The most distinctive feature of this site is an asparagine on an exposed loop of the target, just past the end of a helix. Its side chain can both donate and accept hydrogen bonds, and greasy residues lie close by. The target is the dinitrogenase iron-molybdenum cofactor biosynthesis protein from Hippea, and the binder is a nanobody, a single antibody domain that reaches its target through three loops called CDRs. Structures and outcomes alike are computed here, not measured: a model predicts each complex and ranks how well it should bind.

Target sequence: MIRVAMPIEDDRLCEHFGHAPKFAFFDIEDGKVTSTQIEPSPEHYEGSFPQWIKEKGADAVIVAGIGPKAKELFESFGIKVISNAIPKDARELIEDFIANRLDLSYQEVCDHEHHHGHHH

Parent nanobody sequence: QVQLQESGGGLVQAGGSLRLSCAASGNISSSYAMGWYRQAPGKERELVAGITSDGSTYYADSVKGRFTISRDNAKNTVYLQMNSLKPEDTAVYYCAVNDLGFINRFFPPDYWGQGTQVTVSS

Structure prediction before any mutation:
Amino acid sequence: MIRVAMPIEDDRLCEHFGHAPKFAFFDIEDGKVTSTQIEPSPEHYEGSFPQWIKEKGADAVIVAGIGPKAKELFESFGIKVISNAIPKDARELIEDFIANRLDLSYQEVCDHEHHHGHHH
Amino acid sequence: QVQLQESGGGLVQAGGSLRLSCAASGNISSSYAMGWYRQAPGKERELVAGITSDGSTYYADSVKGRFTISRDNAKNTVYLQMNSLKPEDTAVYYCAVNDLGFINRFFPPDYWGQGTQVTVSS
């Protein structure tokens, strides 16, 4: 069994990992999703989402956009980060993941606001 | 406790064909997936093709349309038919089995064969 986490809103993958209101946790056994758990996100502060996802026992996280600090934390925990996934229905994404058809071509649109380093 | 035995490798001219076979033995789950990986000199091992117990298939873009994976469940054997071979296909080909019931590029399989050399001359 492996557990895969996704940041979601309205059953769709969020464009931004750190803004997700909820997470879906998919358990995969024998090539099939055997459990889906949807949980509200914890209080947001630096490192809170990766630490919480580690505590939930995730083996991987699928995201569209993710900041470098969060990615470093996941990697330090031994959690695989699969980034640049297309924001679409999370159930479709997990089936694409299982079938090795996951599209990782998403590029986050640059906004006009300036962001200093690794804040949030 | 799974043993994998590859066969069918060799030297072939560009444009030629080879058929790889991999027989699996031992304690294999009812929902196992089988696949082929390859490793060229100085490169990382890459997933080439995969097949689930119910016959769903995956192909890397570099081989799609030229390679065909199939399995014989009665013999616990997976095959890779390789057509229109190119020098770039030169590699050691490894059979693999995954007890998770799927093979993808993100999670390594549980069991590996010893590999079989495929060499495609120009």

Residues are numbered sequentially along each chain, not by an antibody scheme. The asparagine is the target's Asn100. Around it lie Phe97 and Ile98 on the helix, Ile82 on a strand, and Leu102 and Leu104 further along the loop. A second patch holds Ile2, Asp30 and Gly31. The nanobody covers both mainly with CDR3, helped by Ser31 in CDR1 and Tyr58 in CDR2. Each candidate below is compared with the parent sequence, meaning the best design so far.

We begin in CDR3 with Arg105Pro. Next to the parent sequence, this variant is predicted to bind the target worse. Arg105 bonds to the target's Asn100 through both its backbone and its side chain, and its side chain also reaches the backbone of Leu102. Pro105 keeps only a slight touch on Asn100, and the neighboring Phe106 comes off Leu102. Proline has no backbone N-H and no polar side chain, which probably accounts for the loss. The parent is unchanged.

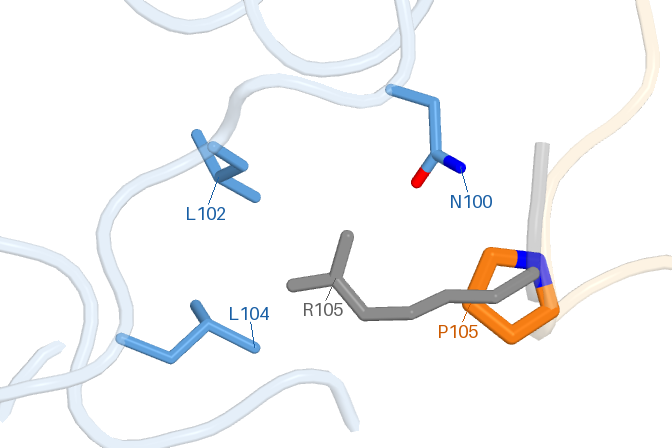
Close-up of Arg105Pro, old side chain in gray and new one in orange, with the target's Asn100, Leu102 and Leu104 in blue. Dashes in these pictures mark polar contacts in a single prediction; some don't hold up in repeat predictions, and the text doesn't count them.

The next candidate joins two neighboring substitutions, Leu100Asn and Gly101Pro. Following them, the complex with the target is predicted to be far less stable. In the parent, Leu100 rests on the target's Ile2 and pairs backbone to backbone with Asp30 and Gly31, while Gly101 only grazes those last two. The model cannot place either new residue reliably, so no contacts can be read. Proline's rigid backbone may disturb this stretch, but the pair does not show which substitution does the harm. The parent stays.

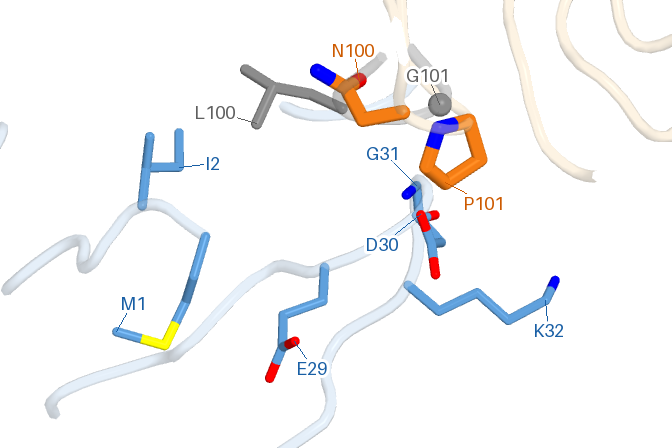
Close-up of Leu100Asn and Gly101Pro, the variant laid onto the earlier design's pose, with the target's Met1, Ile2, Glu29, Asp30, Gly31 and Lys32.

Ile103Tyr changes a CDR3 residue at the edge of the contact. The computed ranking places it far below the parent sequence. Isoleucine and tyrosine alike make only light contact with the target's Ile98 and Asn100, so the difference shows up in the neighbors: Arg105 loses its side-chain bond to Asn100 and Phe106 leaves Leu102, although Asn104 now rests on Phe97. Perhaps the bulkier ring crowds these neighbors. The parent is kept.

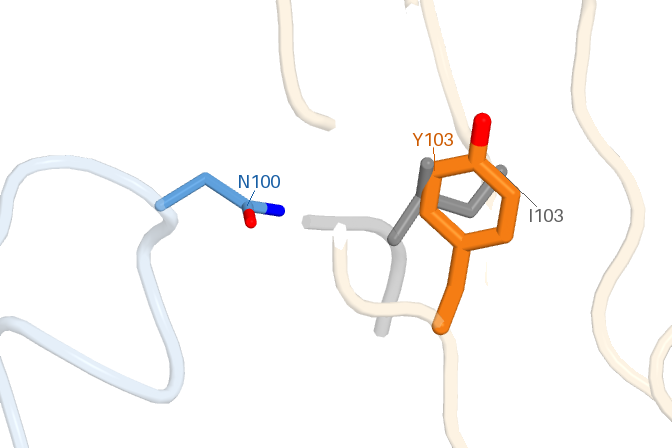
Close-up of Ile103Tyr with the target's Asn100.

Another pair follows in the same loop, Ile103Asp with Phe107Arg. Its effect on binding is predicted to be detrimental. Phe107 starts out packed against the target's Ile2, Asp59, Ala60 and Phe97. Arg107 instead bonds to Asn100 and to the backbone of Phe97 and Ile98, and lies against Ile98 and Asn100, while Asp103 makes no steady contact. The whole pose shifts, so new polar bonds evidently do not make up for what is lost. The blame cannot be divided between the two, and neither is carried forward.

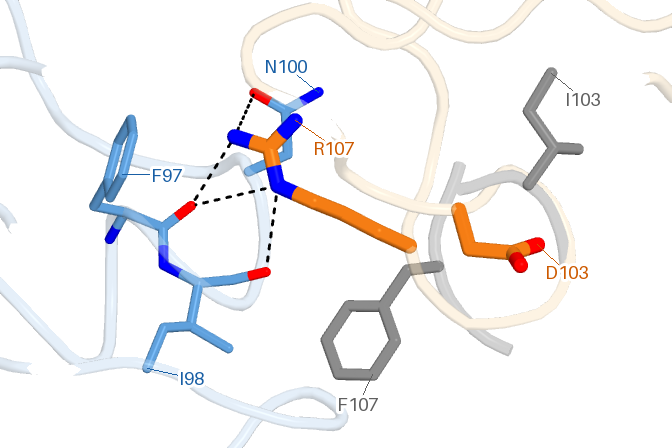
Close-up of Phe107Arg and Ile103Asp, the old binder laid onto the new pose, with the target's Phe97, Ile98 and Asn100.

Tyr58Trp in CDR2 is now combined with Leu100Asn in CDR3. Computationally, the binder carrying both binds favorably compared with the parent sequence. Tyr58 packs on the target's Asn100 and bonds to its side chain; Trp58 still packs there but bonds to its backbone. The binder's new Asn100 gives up Ile2 yet keeps the backbone pairing with Asp30 and Gly31. Phe106 loses a backbone bond to Lys80. Tryptophan's larger aromatic surface may help, but the gain belongs to the pair. Both substitutions enter the parent sequence.

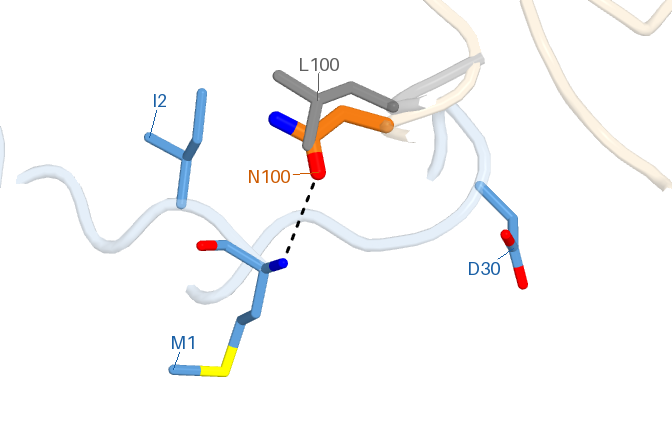
Close-up of Leu100Asn with the target's Met1, Ile2 and Asp30.

Position 105 returns with Arg105Lys. Next to the new parent sequence, this variant is predicted to bind far worse. Arg105 bonds to the target's Asn100 through backbone and side chain, packs on it, and reaches the backbone of Leu102. Lys105 keeps the backbone bond alone. Both side chains are positively charged, so charge by itself seems not to be enough; lysine has fewer groups able to form hydrogen bonds. The parent stands.

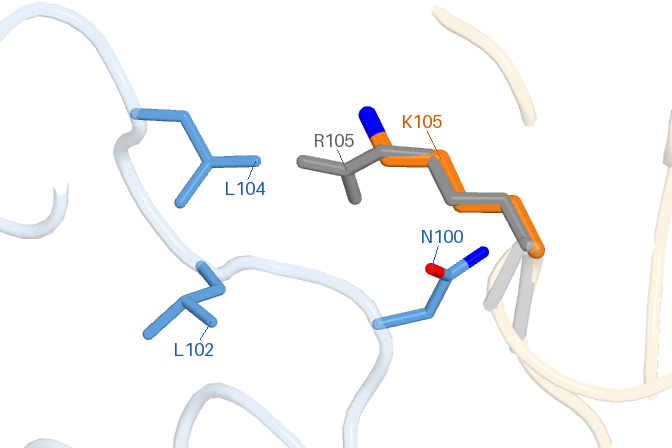
Close-up of Arg105Lys with the target's Asn100, Leu102 and Leu104.

Phe106Met tests the residue sitting among the target's greasy side chains. Following it, the complex is predicted to be less stable. Methionine touches the same residues as phenylalanine did, namely Ile82, Phe97, Leu102 and Leu104, and the only listed loss is Phe102 moving off Gly31. The contacts therefore explain little, though the missing aromatic ring may matter. The parent keeps Phe106.

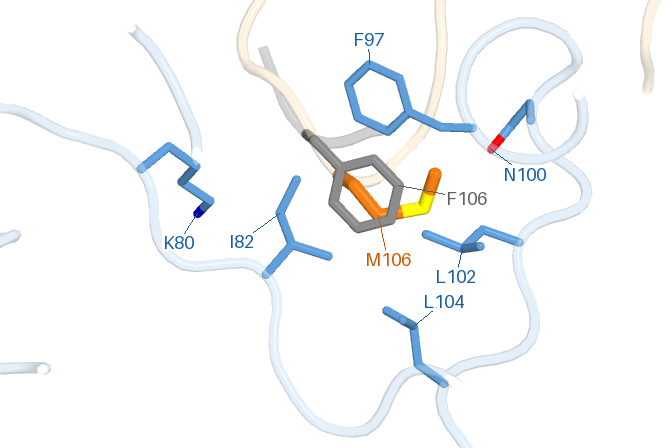
Close-up of Phe106Met with the target's Lys80, Ile82, Phe97, Asn100, Leu102 and Leu104.

In CDR1, the candidate is Ser31His. The computed ranking puts it about level with the parent sequence. Serine packs on the target's Asp30, and so does histidine. With the contact unchanged, a larger ring seems to bring no clear benefit here. Ser31 remains.

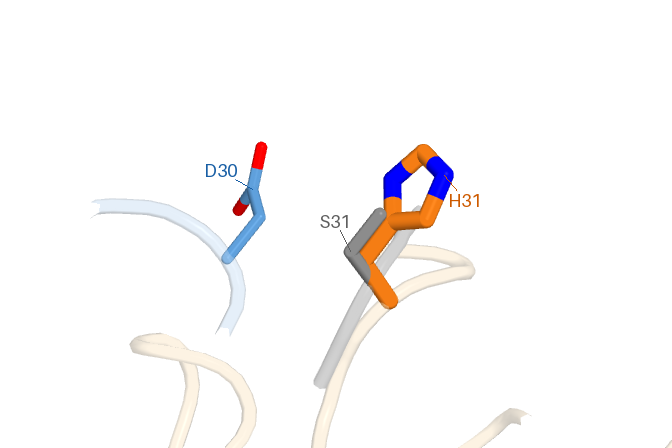
Close-up of Ser31His with the target's Asp30.

Two CDR3 asparagines become greasy in Asn100Met with Asn104Leu. The effect on binding is predicted to be strongly detrimental. The binder's Asn100 pairs by backbone with the target's Asp30 and Gly31; its Asn104 bonds through its side chain to the backbone of Phe97 and packs on the target's Asn100. Neither replacement is placed reliably. Leucine cannot replace the polar bond of Asn104, a plausible part of the cost, but the two changes are not separated. The parent is unchanged.

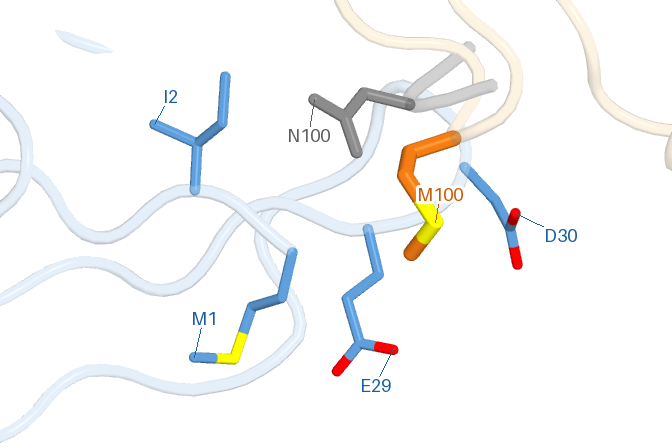
Close-up of Asn100Met, the variant laid onto the earlier design's pose, with the target's Met1, Ile2, Glu29 and Asp30.

A related pair is Asn100Leu with Asn104Ile. Computationally, this binder binds far less favorably than the parent sequence. Leu100 gains packing on the target's Ile2 and keeps its backbone pairing with Asp30, but not with Gly31. Ile104 packs on Phe97 without the former bond to its backbone. Trp58 gains a bond to the backbone of Ala99, while Phe102 leaves Phe97 and Arg105 loses its side-chain bond to Asn100. The added greasy contact appears not to offset the lost polar ones. Neither change is kept.

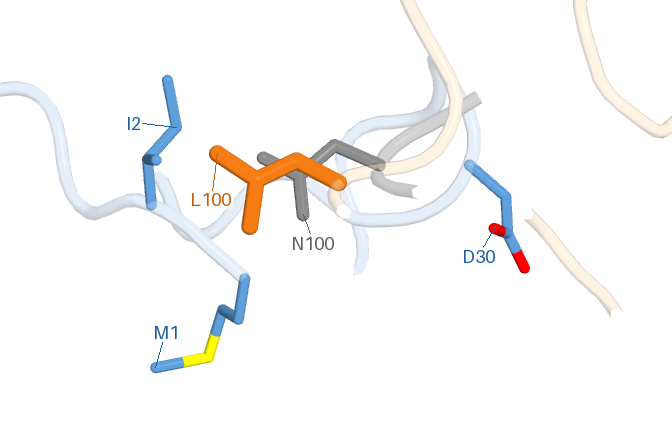
Close-up of Asn100Leu with the target's Met1, Ile2 and Asp30.

Ser31Val is paired with Asn104Gly. Next to the parent sequence, the double variant is predicted to bind far worse. Ser31 packs on the target's Asp30, and Asn104 makes the contacts with Phe97 and Asn100 already described; neither new residue has a dependable position. Glycine has no side chain with which to make that bond, a likely but unisolated contributor. The parent stays.

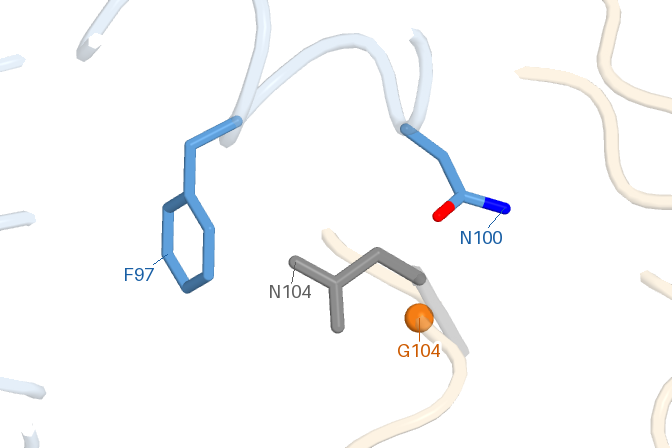
Close-up of Asn104Gly with the target's Phe97 and Asn100.

Phe106Lys puts a charge where the parent has a ring. Following it, the complex is predicted to be far less stable. Phenylalanine packs on the target's Ile82, Phe97, Leu102 and Leu104; the lysine cannot be placed with any assurance. A positive charge is probably costly to bury among such greasy neighbors. Phe106 is retained.

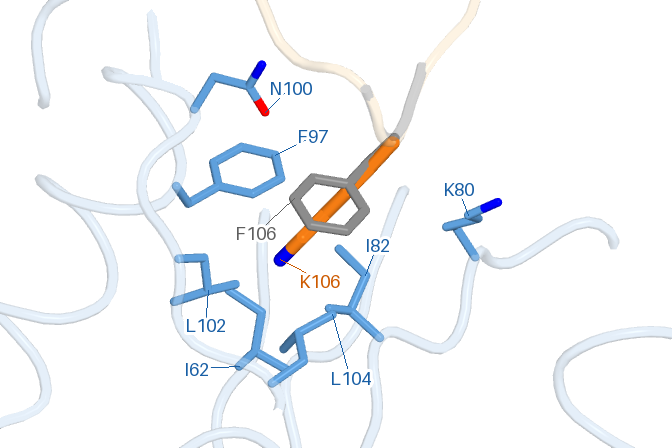
Close-up of Phe106Lys, the variant laid onto the earlier design's pose, with the target's Ile62, Lys80, Ile82, Phe97, Asn100, Leu102 and Leu104.

At the same position comes Phe106Tyr. The computed ranking places it above the parent sequence. Tyrosine keeps all the greasy packing, adds packing on the target's Asn100, and bonds to that residue's side chain and to the backbone of Arg101 and Leu102. Nearby, the binder's Asn100 now packs on Met1, and Arg105 trades its bond to the backbone of Leu102 for one to the backbone of Asn100. Phe102 leaves Gly31. The likely advantage is an aromatic ring that also carries a polar hydroxyl. Tyr106 joins the parent sequence.

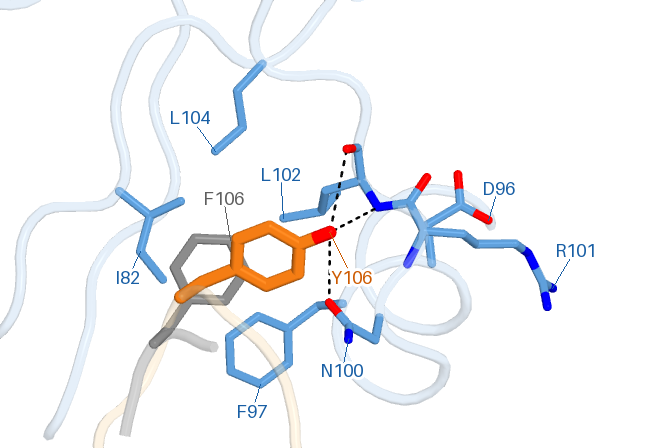
Close-up of Phe106Tyr with the target's Ile82, Asp96, Phe97, Asn100, Arg101, Leu102 and Leu104.

Ser29Ala in CDR1 is tried together with Tyr106Asn. The effect on binding is predicted to be strongly detrimental. Ser29 only grazes the target's Asp30, and Ala29 loses even that. Asn106 packs on Ile82 alone, without tyrosine's other packing or its hydrogen bonds, although Asn104 gains packing on Phe97. Asparagine is polar but small and has no ring, which fits the larger loss at position 106, though the pair is not separated. The parent is unchanged.

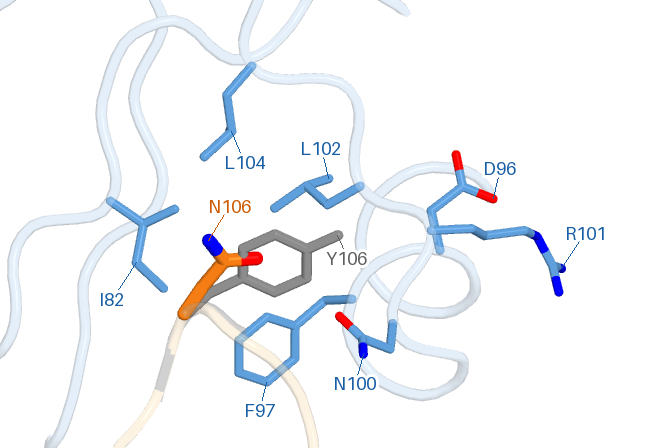
Close-up of Tyr106Asn with the target's Ile82, Asp96, Phe97, Asn100, Arg101, Leu102 and Leu104.

Arg105Thr tries a short polar residue. Computationally, this binder binds far less favorably than the parent sequence. Thr105 keeps its backbone bond, side-chain bond and packing on the target's Asn100, but not the bond to that residue's backbone. Tyr106 also loses its bonds to Asn100 and to the backbone of Arg101, and the binder's Asn100 loses one to the backbone of Met1. Threonine's smaller, uncharged side chain probably supports this corner less well. Arg105 stays.

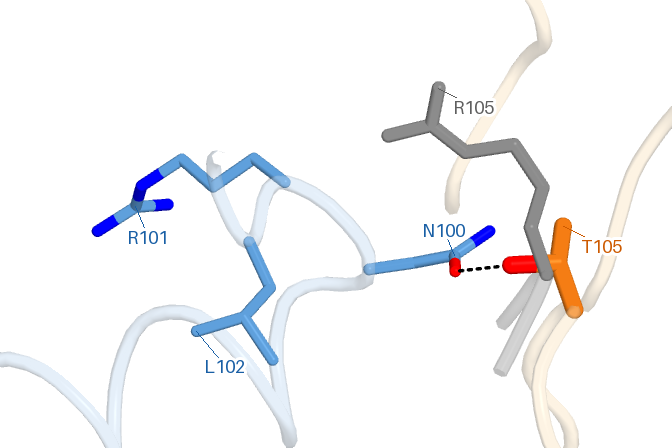
Close-up of Arg105Thr with the target's Asn100, Arg101 and Leu102.

Phe107Met exchanges one greasy side chain for another. Next to the parent sequence, this variant is predicted to bind about equally well. Met107 still packs on the target's Ala60, Lys80 and Phe97 but leaves Ile2 and Asp59. Phe102 regains Gly31, while the binder's Asn100 loses its contacts with Met1 and Tyr106 its bond to Asn100. Retained greasy packing may explain why these losses cost so little. The parent keeps Phe107.

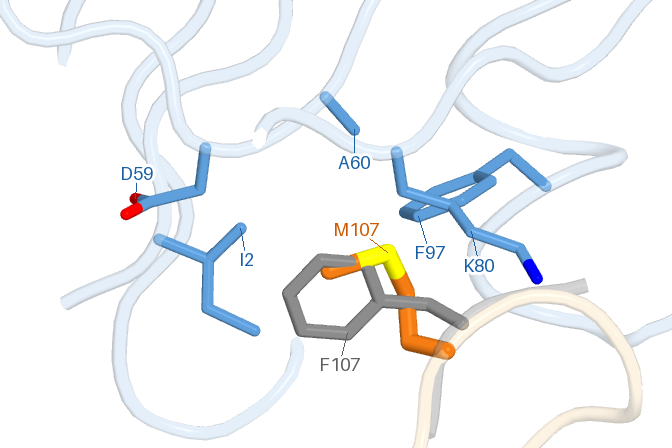
Close-up of Phe107Met with the target's Ile2, Asp59, Ala60, Lys80 and Phe97.

The best design overall is therefore the parent carrying Tyr58Trp, Leu100Asn and Phe106Tyr, predicted to bind far better than the nanobody at the outset. Whether it binds in reality is unknown.

Best design sequence: QVQLQESGGGLVQAGGSLRLSCAASGNISSSYAMGWYRQAPGKERELVAGITSDGSTWYADSVKGRFTISRDNAKNTVYLQMNSLKPEDTAVYYCAVNDNGFINRYFPPDYWGQGTQVTVSS

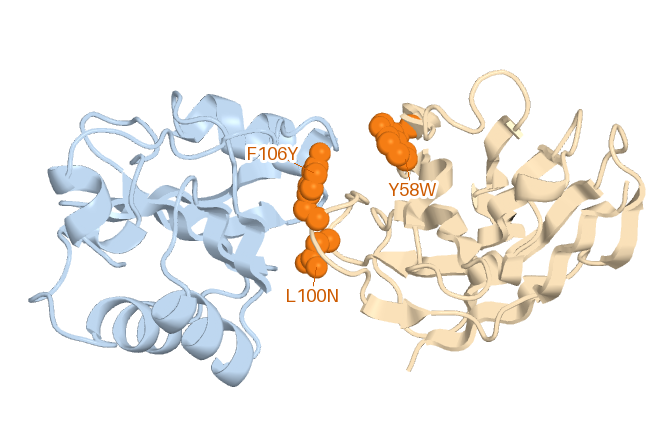
The whole final complex, target in pale blue and binder in pale orange, with the side chains that differ from the start shown as orange spheres.

What does this target want from a binder? The predictions favor a CDR3 that surrounds the target's Asn100 with polar bonds and fills the greasy surface beside it. Position 106 carries the clearest lesson: an aromatic ring with a hydroxyl is favored over a plain ring, methionine is weaker, and lysine is much weaker. Asparagine also fares badly there, though only alongside another change. Position 105 favors arginine; proline, lysine and threonine each lose predicted binding on their own.

Position 107 seems to need greasy bulk, aromatic or not, while arginine there was tried only with a second change. Position 104 probably favors asparagine, since every pair that replaces it falls far behind, yet no single substitution proves the point. Tryptophan at 58 and asparagine at 100 are favored together, with their shares unknown. Position 103 is best left as isoleucine, since tyrosine costs a great deal, and position 31 tolerates serine or histidine. Above all, the predictions advise against burying a lysine at 106 or giving up the arginine at 105.